# Mutating a nanobody against an RNA ligase domain-containing protein

The target is an RNA ligase domain-containing protein: MEFVPYPKTPRLKRDIVITEKLDGTNAQVVITKDDRLADEHIIAETYTPDGLLMTMRVGSRSRWITPGKTTDNYGFAQWCYENQAELFKLGEGQHFGEWYGQGIQRGYGLDHKRFALFNTARWGRHNPDTPKCCEVVPVLAQCSLVEVDDQLAYFRKHGSRAVPGFMRPEGIIVYHTASKQNFKVLLENDQLPKGLTE

The starting nanobody, numbered sequentially rather than by an antibody scheme: QVQLQESGGGLVQAGGSLRLSCAASGYTSGIESTAWYRQAPGKEREFVAAITRRGYTTYADSVKGRFTISRDNAKNTVYLQMNSLKPEDTAVYYCAARALLRRRLYKYWGQGTQVTVSS

Modelled complex:
């Protein structure tokens, strides 16, 4: 019988970052500097000053999307096509965010849709590199794990940071910095399946 | 199929100007971008300027401020206005177009036009 050692148990570090959990649909913008990877998913292209081709693909959580009646997702691909000059400022890489607003889940009382980037370490409202067409998920706190309940109570009392005045936001995301893991905490019926809270 | 024809090259003194044209024919509605490249004898082909379907322009640092790329959609022609020409601008200038045809991107090249800038 082979010996199986007990794994070493790491200490609990308590540093966290809390962001607002936006209730829309997951979306992504993928920018590649490689003209040999041409395919049908490319929706836009541009050149760098040294002549490198940059191509843009966009997606939902699980698939590539393109502008069109049956190939898009809540109009995100069409919006990316229309805002391509700004979105290319994201640079090469895979850029995740939430597509939210009118007609998507709780809608926030908006008459339009918005793309909020998840990477709050790279992007920000006061960062001049952030594309003007993009938002960034609101950072609610940088604090300790022991403060989560207090931060959640404050968030419940004051409503959405992304859309001031909207009082029924979905919840928060707790990023545990030492483990590099995200945890969601919903404001209402966190223990119930989504369909039972209507 | 896209066909590209360059014109407007020639001999010019340093400090002078030329305007190159890249006329596109065939399936031009699928063109996503048009770019100018140049190649001097004994050198690799280098990027000069590009214009996208939406009109976004990009310039190589060596030509920025001197060259201007533009497009006339009615004539399916892309222009390269070259001002303040220098002897080091001497090259064969090629236009290239990237076009979406039947869900595939293809790159098409013109045959090139000679630009010679004398001292």
């Amino acid at each position: 019988m082979e010996f199986v050692p007990y794994p070493k148990t790491p200490r609990l570090k308590r540093d966290i970052v809390i962001t607002e959990k936006l209730d829309g649909t997951n979306a992504q913008v993928v920018i590649t500097k490689d003209d040999r990877l041409a395919d049908e998913h490319i929706i836009a292209e541009t050149y760098t000053p040294d002549g490198l081709l940059m191509t843009m693909r966009v997606g939902s959580r699980s698939r590539w999307i393109t502008p069109g009646k049956t190939t898009d997702n809540y109009g995100f691909a069409q919006w990316c096509y229309e805002n391509q000059a700004e979105l290319f400022k994201l640079g090469e890489g895979q850029h995740f965010g939430e597509w939210y607003g009118q007609g998507i889940q709780r809608g926030y009382g908006l008459d339009h849709k918005r793309f909020a980037l998840f990477n709050t370490a790279r992007w920000g409202r006061h960062n001049p590199d952030t594309p003007k067409c993009c938002e960034v998920v609101p950072v609610l706190a940088q604090c300790s794990l022991v403060e989560v309940d207090d931060q959640l109570a404050y968030f419940r009392k004051h409503g959405s940071r992304a859309v001031p005045g909207f009082m029924r936001p979905e919840g928060i995301i707790v990023y545990h910095t030492a483990s590099k893991q995200n945890f969601k905490v919903l404001l209402e019926n966190d223990q119930l399946p989504k369909g039972l809270t209507e | 199929q896209v066909q590209l024809q360059e014109s407007g090259g020639g001999l010019v003194q340093a400090g002078g100007s030329l305007r190159l044209s890249c006329a596109a024919s065939g399936y031009t509605s699928g063109i996503e971008s048009t770019a100018w490249y140049r190649q001097a004898p004994g050198k690799e082909r280098e990027f000069v300027a590009a214009i996208t379907r939406r009109g976004y322009t990009t310039y190589a640092d060596s030509v920025k401020g001197r060259f201007t790329i533009s497009r006339d959609n009615a004539k399916n022609t892309v222009y390269l206005q070259m001002n303040s020409l220098k002897p080091e601008d001497t090259a064969v200038y090629y236009c290239a177009a990237r076009a979406l045809l039947r869900r595939r991107l293809y790159k098409y090249w013109g045959q090139g036009t000679q630009v010679t800038v004398s001292s």

Every structure and binding outcome here is a prediction from computer models of the complex, not a measurement.

## Step 1: L105I

True or false: compared with the starting nanobody, L105I in CDR3 changes predicted binding very little?

Result: False; predicted binding improves, and this variant becomes the current lead. Leucine and isoleucine both rest against Ala38 and Ile42 in a target loop, while binder Glu32 loses its contact with target Glu45. Isoleucine branches closer to the backbone and may fit this hydrophobic patch better, though the contacts alone do not explain the gain.

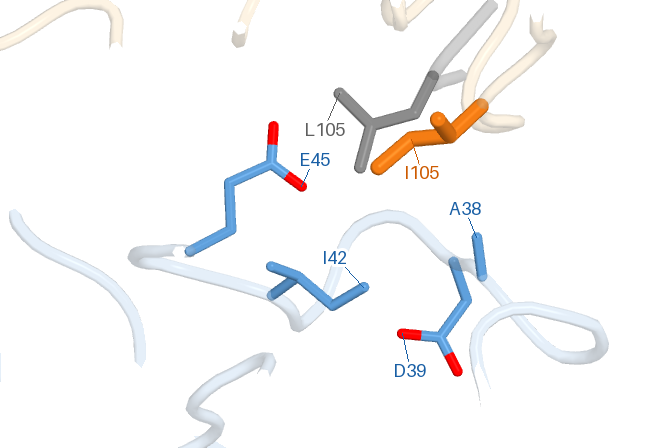
L105I, with the old side chain gray, the new one orange, and target Ala38, Asp39, Ile42 and Glu45 blue. In every panel, a dashed line is a polar contact in that particular model; only those that persist from model to model count as bonds in the text.

## Step 2: R54W

How does the CDR2 variant R54W compare with the current lead?

Result: It is predicted to bind far more weakly. Arg54 lies against Tyr81 on a target helix and hydrogen-bonds to its backbone. Tryptophan also touches and hydrogen-bonds to Tyr81, and reaches target Gln84 too. These contacts give no clear reason for the drop; a large, rigid ring may be hard to accommodate here.

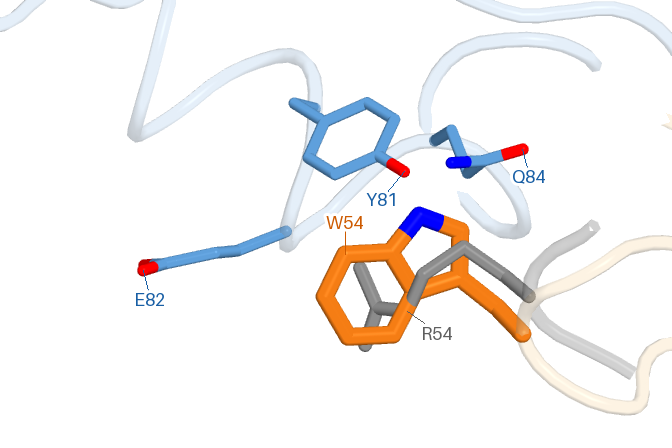
R54W beside target Tyr81, Glu82 and Gln84.

## Step 3: T58R

Should T58R in CDR2 be considered a downgrade from the current lead?

Result: Yes, a large predicted downgrade. Thr58 hydrogen-bonds to the backbone of target Tyr47 and fits against Tyr47, Thr48 and Pro49, where a strand runs into a loop. The arginine variant cannot be placed reliably on the target, suggesting too little room for a long, charged side chain.

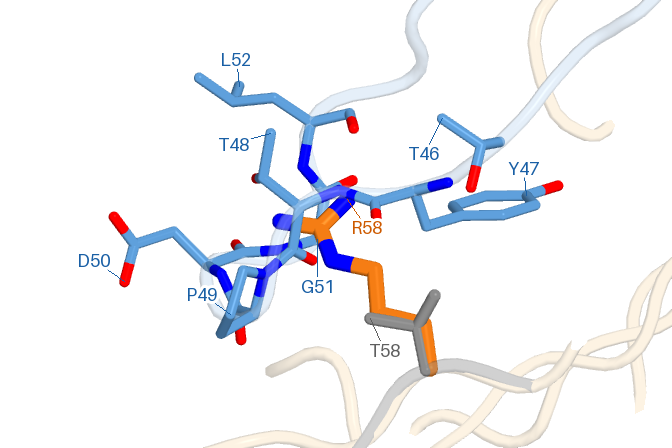
T58R overlaid on the earlier design's pose, with target Thr46 through Leu52.

## Step 4: A50R

Should you prioritize A50R in CDR2 when choosing which binders to make?

Result: No; predicted binding falls sharply. The small methyl group of Ala50 sits against target Tyr47, and with arginine the model finds no convincing complex. The longer side chain probably crowds the space that the tyrosine needs.

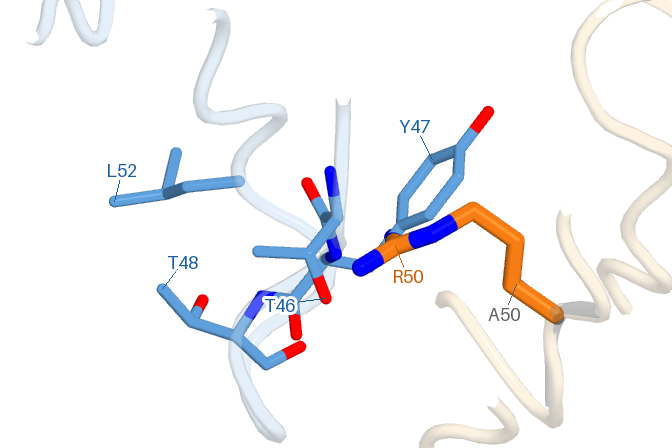
A50R overlaid on the earlier design's pose, with target Thr46, Tyr47, Thr48 and Leu52.

## Step 5: T58F

Does T58F reduce predicted binding to the target?

Result: Yes, it is predicted to reduce it greatly. Phenylalanine lacks the hydroxyl that threonine offers the backbone of target Tyr47, and the variant's placement is uncertain. Since a neutral ring fares as poorly as charged arginine, bulk is the likely shared problem.

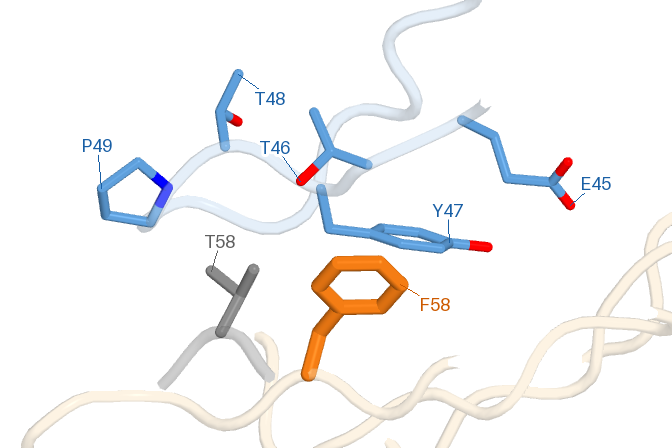
T58F beside target Glu45 through Pro49.

## Step 6: R53L

True or false: R53L in CDR2 makes little difference to the current lead's predicted binding?

Result: False; predicted binding deteriorates severely. Arg53 only grazes target Tyr81, yet the leucine variant has no dependable binding arrangement. That faint contact cannot explain the loss, although arginine's charge may suit the acidic target surface nearby.

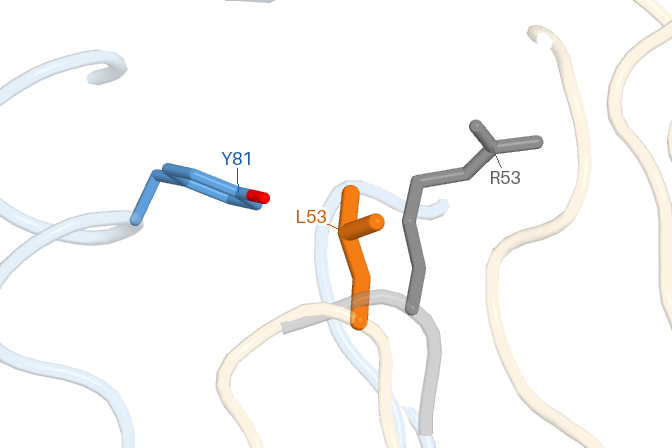
R53L beside target Tyr81.

## Step 7: I105V

How does the CDR3 variant I105V compare with the current lead?

Result: It is predicted to bind much more weakly. Ile105 touches target Ala38 and Ile42, whereas the valine variant yields no trustworthy complex. Valine is one carbon smaller, so this particular lead may depend on filling that patch, but the cause is uncertain.

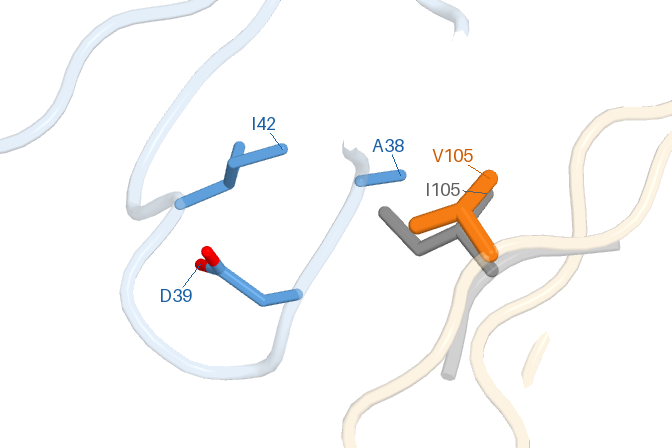
I105V overlaid on the earlier design's pose, with target Ala38, Asp39 and Ile42.

## Step 8: Y56L

Would Y56L in CDR2 count as a downgrade?

Result: No, it is a predicted upgrade, and joins L105I in the current lead. Tyr56 contacts Gln84 and Ala85 on the target helix; leucine keeps both and adds Phe88. A branched, nonpolar side chain seems to fit this largely hydrophobic spot well enough to offset the loss of binder Arg54's hydrogen bond to the backbone of target Tyr81.

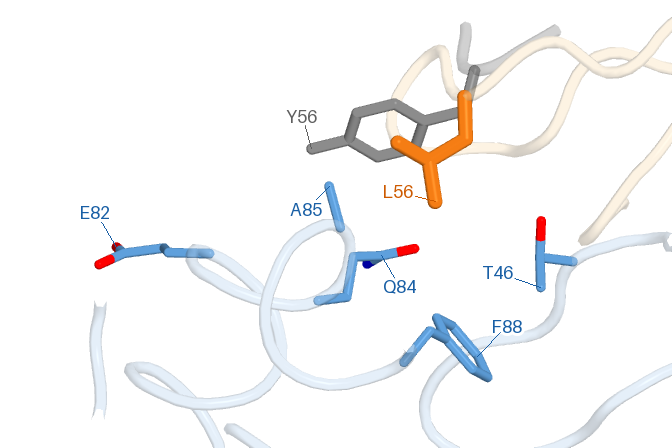
Y56L among target Thr46, Gln84, Ala85 and Phe88.

## Step 9: L56S

Does L56S deserve priority among the binders to make?

Result: No; predicted binding falls steeply. Serine gives up leucine's contacts with target Gln84, Ala85 and Phe88 and merely brushes Thr46. Binder Ser33 also stops packing against target Glu45, and binder Ile105 loses a backbone hydrogen bond with target Ala38. Removing the hydrophobic side chain appears to loosen the wider interface.

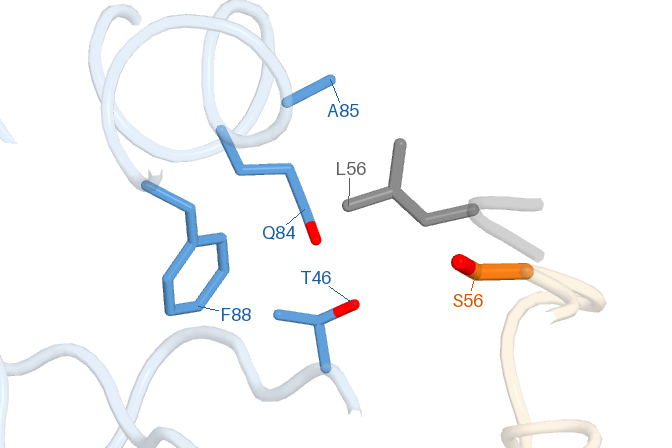
L56S among target Thr46, Gln84, Ala85 and Phe88.

## Step 10: R54G

Does R54G in CDR2 reduce predicted binding?

Result: No, predicted binding increases, and the current lead now carries R54G with Y56L and L105I. Arg54 leans on target Tyr81 and Gln84, which glycine hardly reaches. Its neighbors gain, however: binder Thr52 now meets target Glu45 and Tyr47, and binder Arg53 hydrogen-bonds to the backbone of target Ile43. Small, flexible glycine may let CDR2 settle against the strand, which would also fit tryptophan's poor showing.

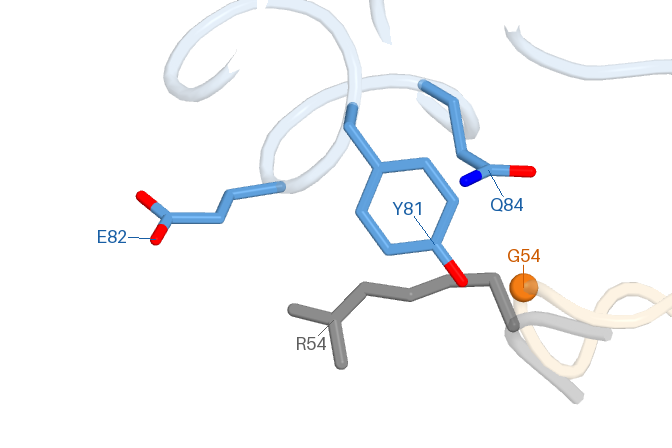
R54G beside target Tyr81, Glu82 and Gln84.

## Step 11: L56S alongside Gly54

True or false: with Gly54 in the current lead, L56S changes predicted binding very little?

Result: False; predicted binding deteriorates, though less severely than before. Serine again trades target Gln84, Ala85 and Phe88 for a glancing contact with Thr46. Binder Thr52 loses target Glu45, while binder Arg53 loses its hydrogen bond to target Ile43 and its packing against Tyr81. Leu56 thus seems to help position the rest of CDR2.

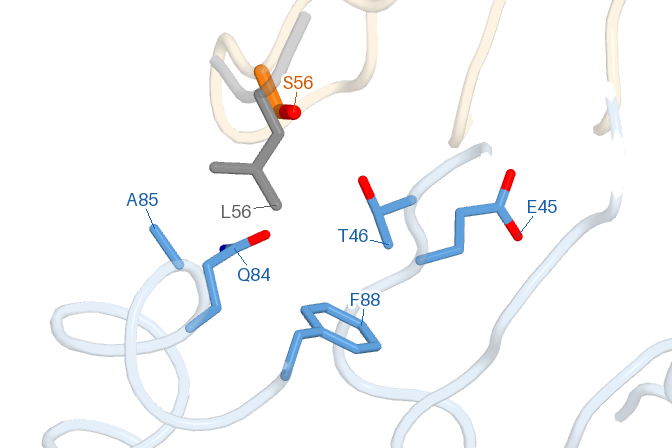
L56S among target Glu45, Thr46, Gln84, Ala85 and Phe88.

## Step 12: T58V

How does the T58V variant compare with the current lead?

Result: It is predicted to bind about equally well, so Thr58 stays. Valine still touches target Tyr47 but loses the backbone hydrogen bond and the contacts with Thr48 and Pro49. Binder Ala35 and Thr52 also lose touch with Tyr47. Because valine is close to threonine in size, compactness appears to matter more here than the hydroxyl.

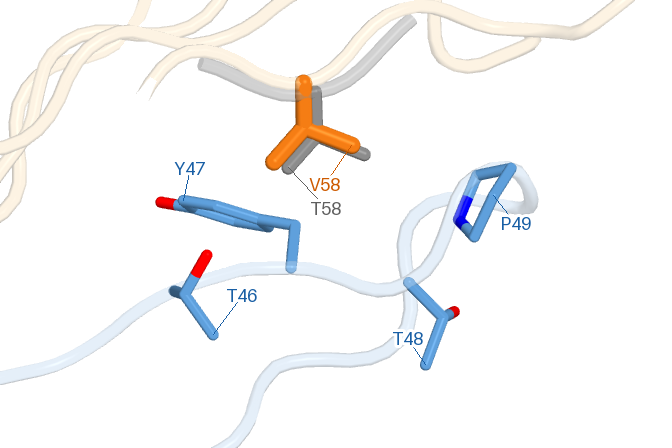
T58V beside target Thr46 through Pro49.

## Step 13: L56N

Should L56N be regarded as a downgrade from the current lead?

Result: Yes, a predicted downgrade. Asparagine hydrogen-bonds to target Thr46 but forfeits leucine's contacts with Gln84, Ala85 and Phe88. Binder Thr52 loses target Glu45 and Tyr47, and binder Arg53 loses its bond to target Ile43. Asparagine is roughly leucine's size, which points to hydrophobicity as what this position needs.

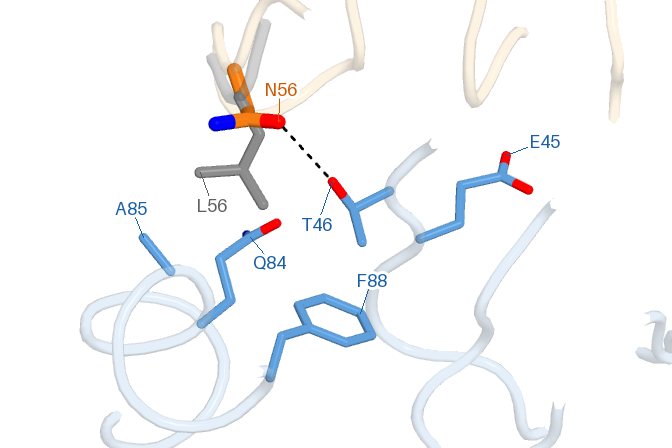
L56N among target Glu45, Thr46, Gln84, Ala85 and Phe88.

## Step 14: Y59E

Should you prioritize Y59E in CDR2?

Result: There is no particular reason to; predicted binding is essentially unchanged, and Tyr59 stays. Tyrosine and glutamate both only skim target Pro49, so the position probably lies too far toward the rim for the new charge to matter.

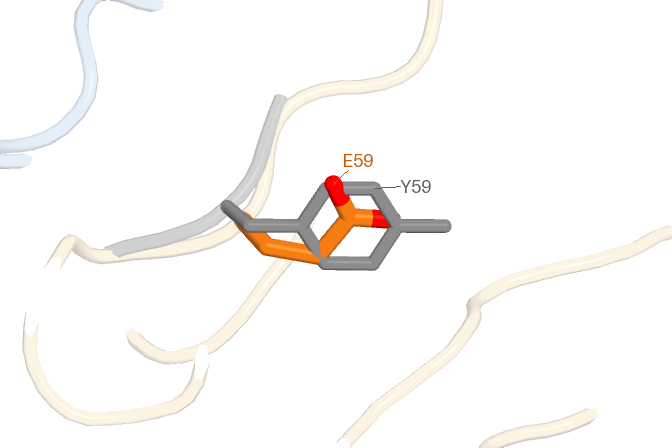
Y59E, with no target residue near enough to be drawn.

## Step 15: T58S

Does T58S reduce predicted binding?

Result: No, predicted binding holds, and the current lead keeps Thr58. Serine preserves both the packing against target Tyr47 and the hydrogen bond to its backbone, while losing Thr48 and Pro49. As with valine, a small side chain touching Tyr47 seems sufficient.

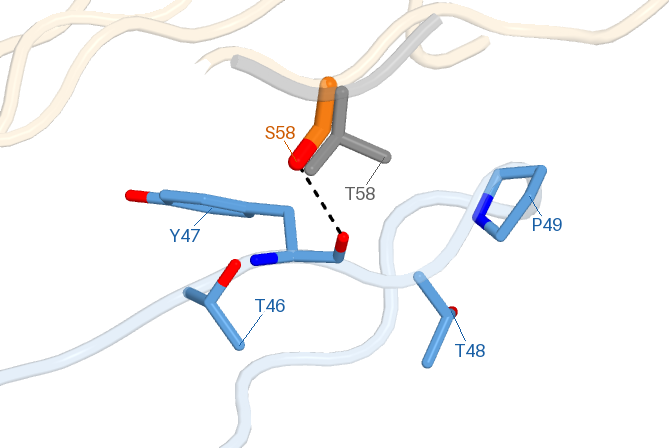
T58S beside target Thr46 through Pro49.

## Step 16: I105V alongside Gly54 and Leu56

True or false: in the current lead, I105V changes predicted binding very little?

Result: True, and Ile105 stays. Valine keeps the contact and backbone hydrogen bond with target Ala38 but no longer reaches Ile42. Binder Arg53 stops packing against target Tyr81, and binder Arg103 loses a backbone hydrogen bond with target Glu40. The same mutation is very costly in step 7, so the altered CDR2 may make the complex more forgiving.

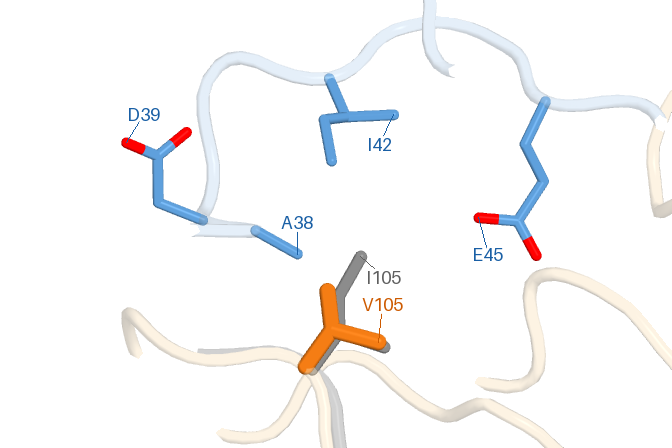
I105V beside target Ala38, Asp39, Ile42 and Glu45.

## R54G, Y56L and L105I together

The best design carries these three mutations and is predicted to bind far better than the starting nanobody.

Its sequence: QVQLQESGGGLVQAGGSLRLSCAASGYTSGIESTAWYRQAPGKEREFVAAITRGGLTTYADSVKGRFTISRDNAKNTVYLQMNSLKPEDTAVYYCAARALLRRRIYKYWGQGTQVTVSS

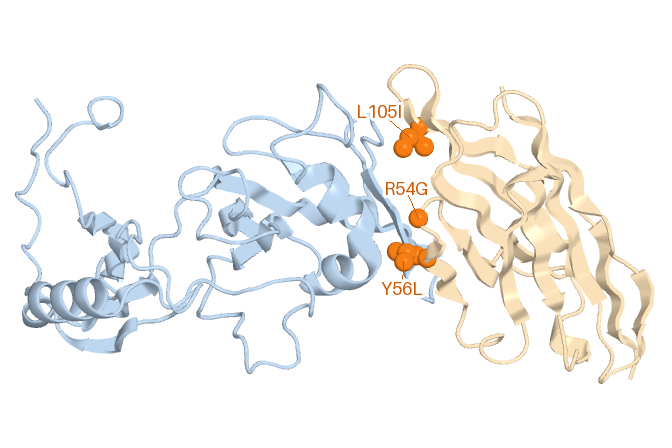
The whole final complex, with the target pale blue, the binder pale orange, and the R54G, Y56L and L105I sites as orange spheres.

## What this target wants from a binder

The modeled interface centers on the target strand bearing Glu45 and Tyr47. Binder Ser33 hydrogen-bonds to both, Thr52 touches both, and Arg98 forms a salt bridge with Glu45. Binder Ala35, Phe47, Ala50 and Thr58 gather around the tyrosine. Here the predictions favor small side chains: alanine at 50, and threonine, serine or valine at 58.

Along the target helix, they favor hydrophobic leucine at binder position 56 and glycine at 54, with Arg53 retained to hydrogen-bond with target Tyr81 and the Ile43 backbone. At the target loop, they favor isoleucine at binder position 105 against Ala38 and Ile42, while binder Arg103 pairs with target Glu40. Valine at 105 is tolerated only in the later lead.

The predictions argue against arginine at binder position 50, leucine at 53, tryptophan at 54, small polar residues at 56 and bulky ones at 58. Overall, they appear to reward a side chain that fits, and lets its neighbors fit, over one that simply adds a hydrogen bond.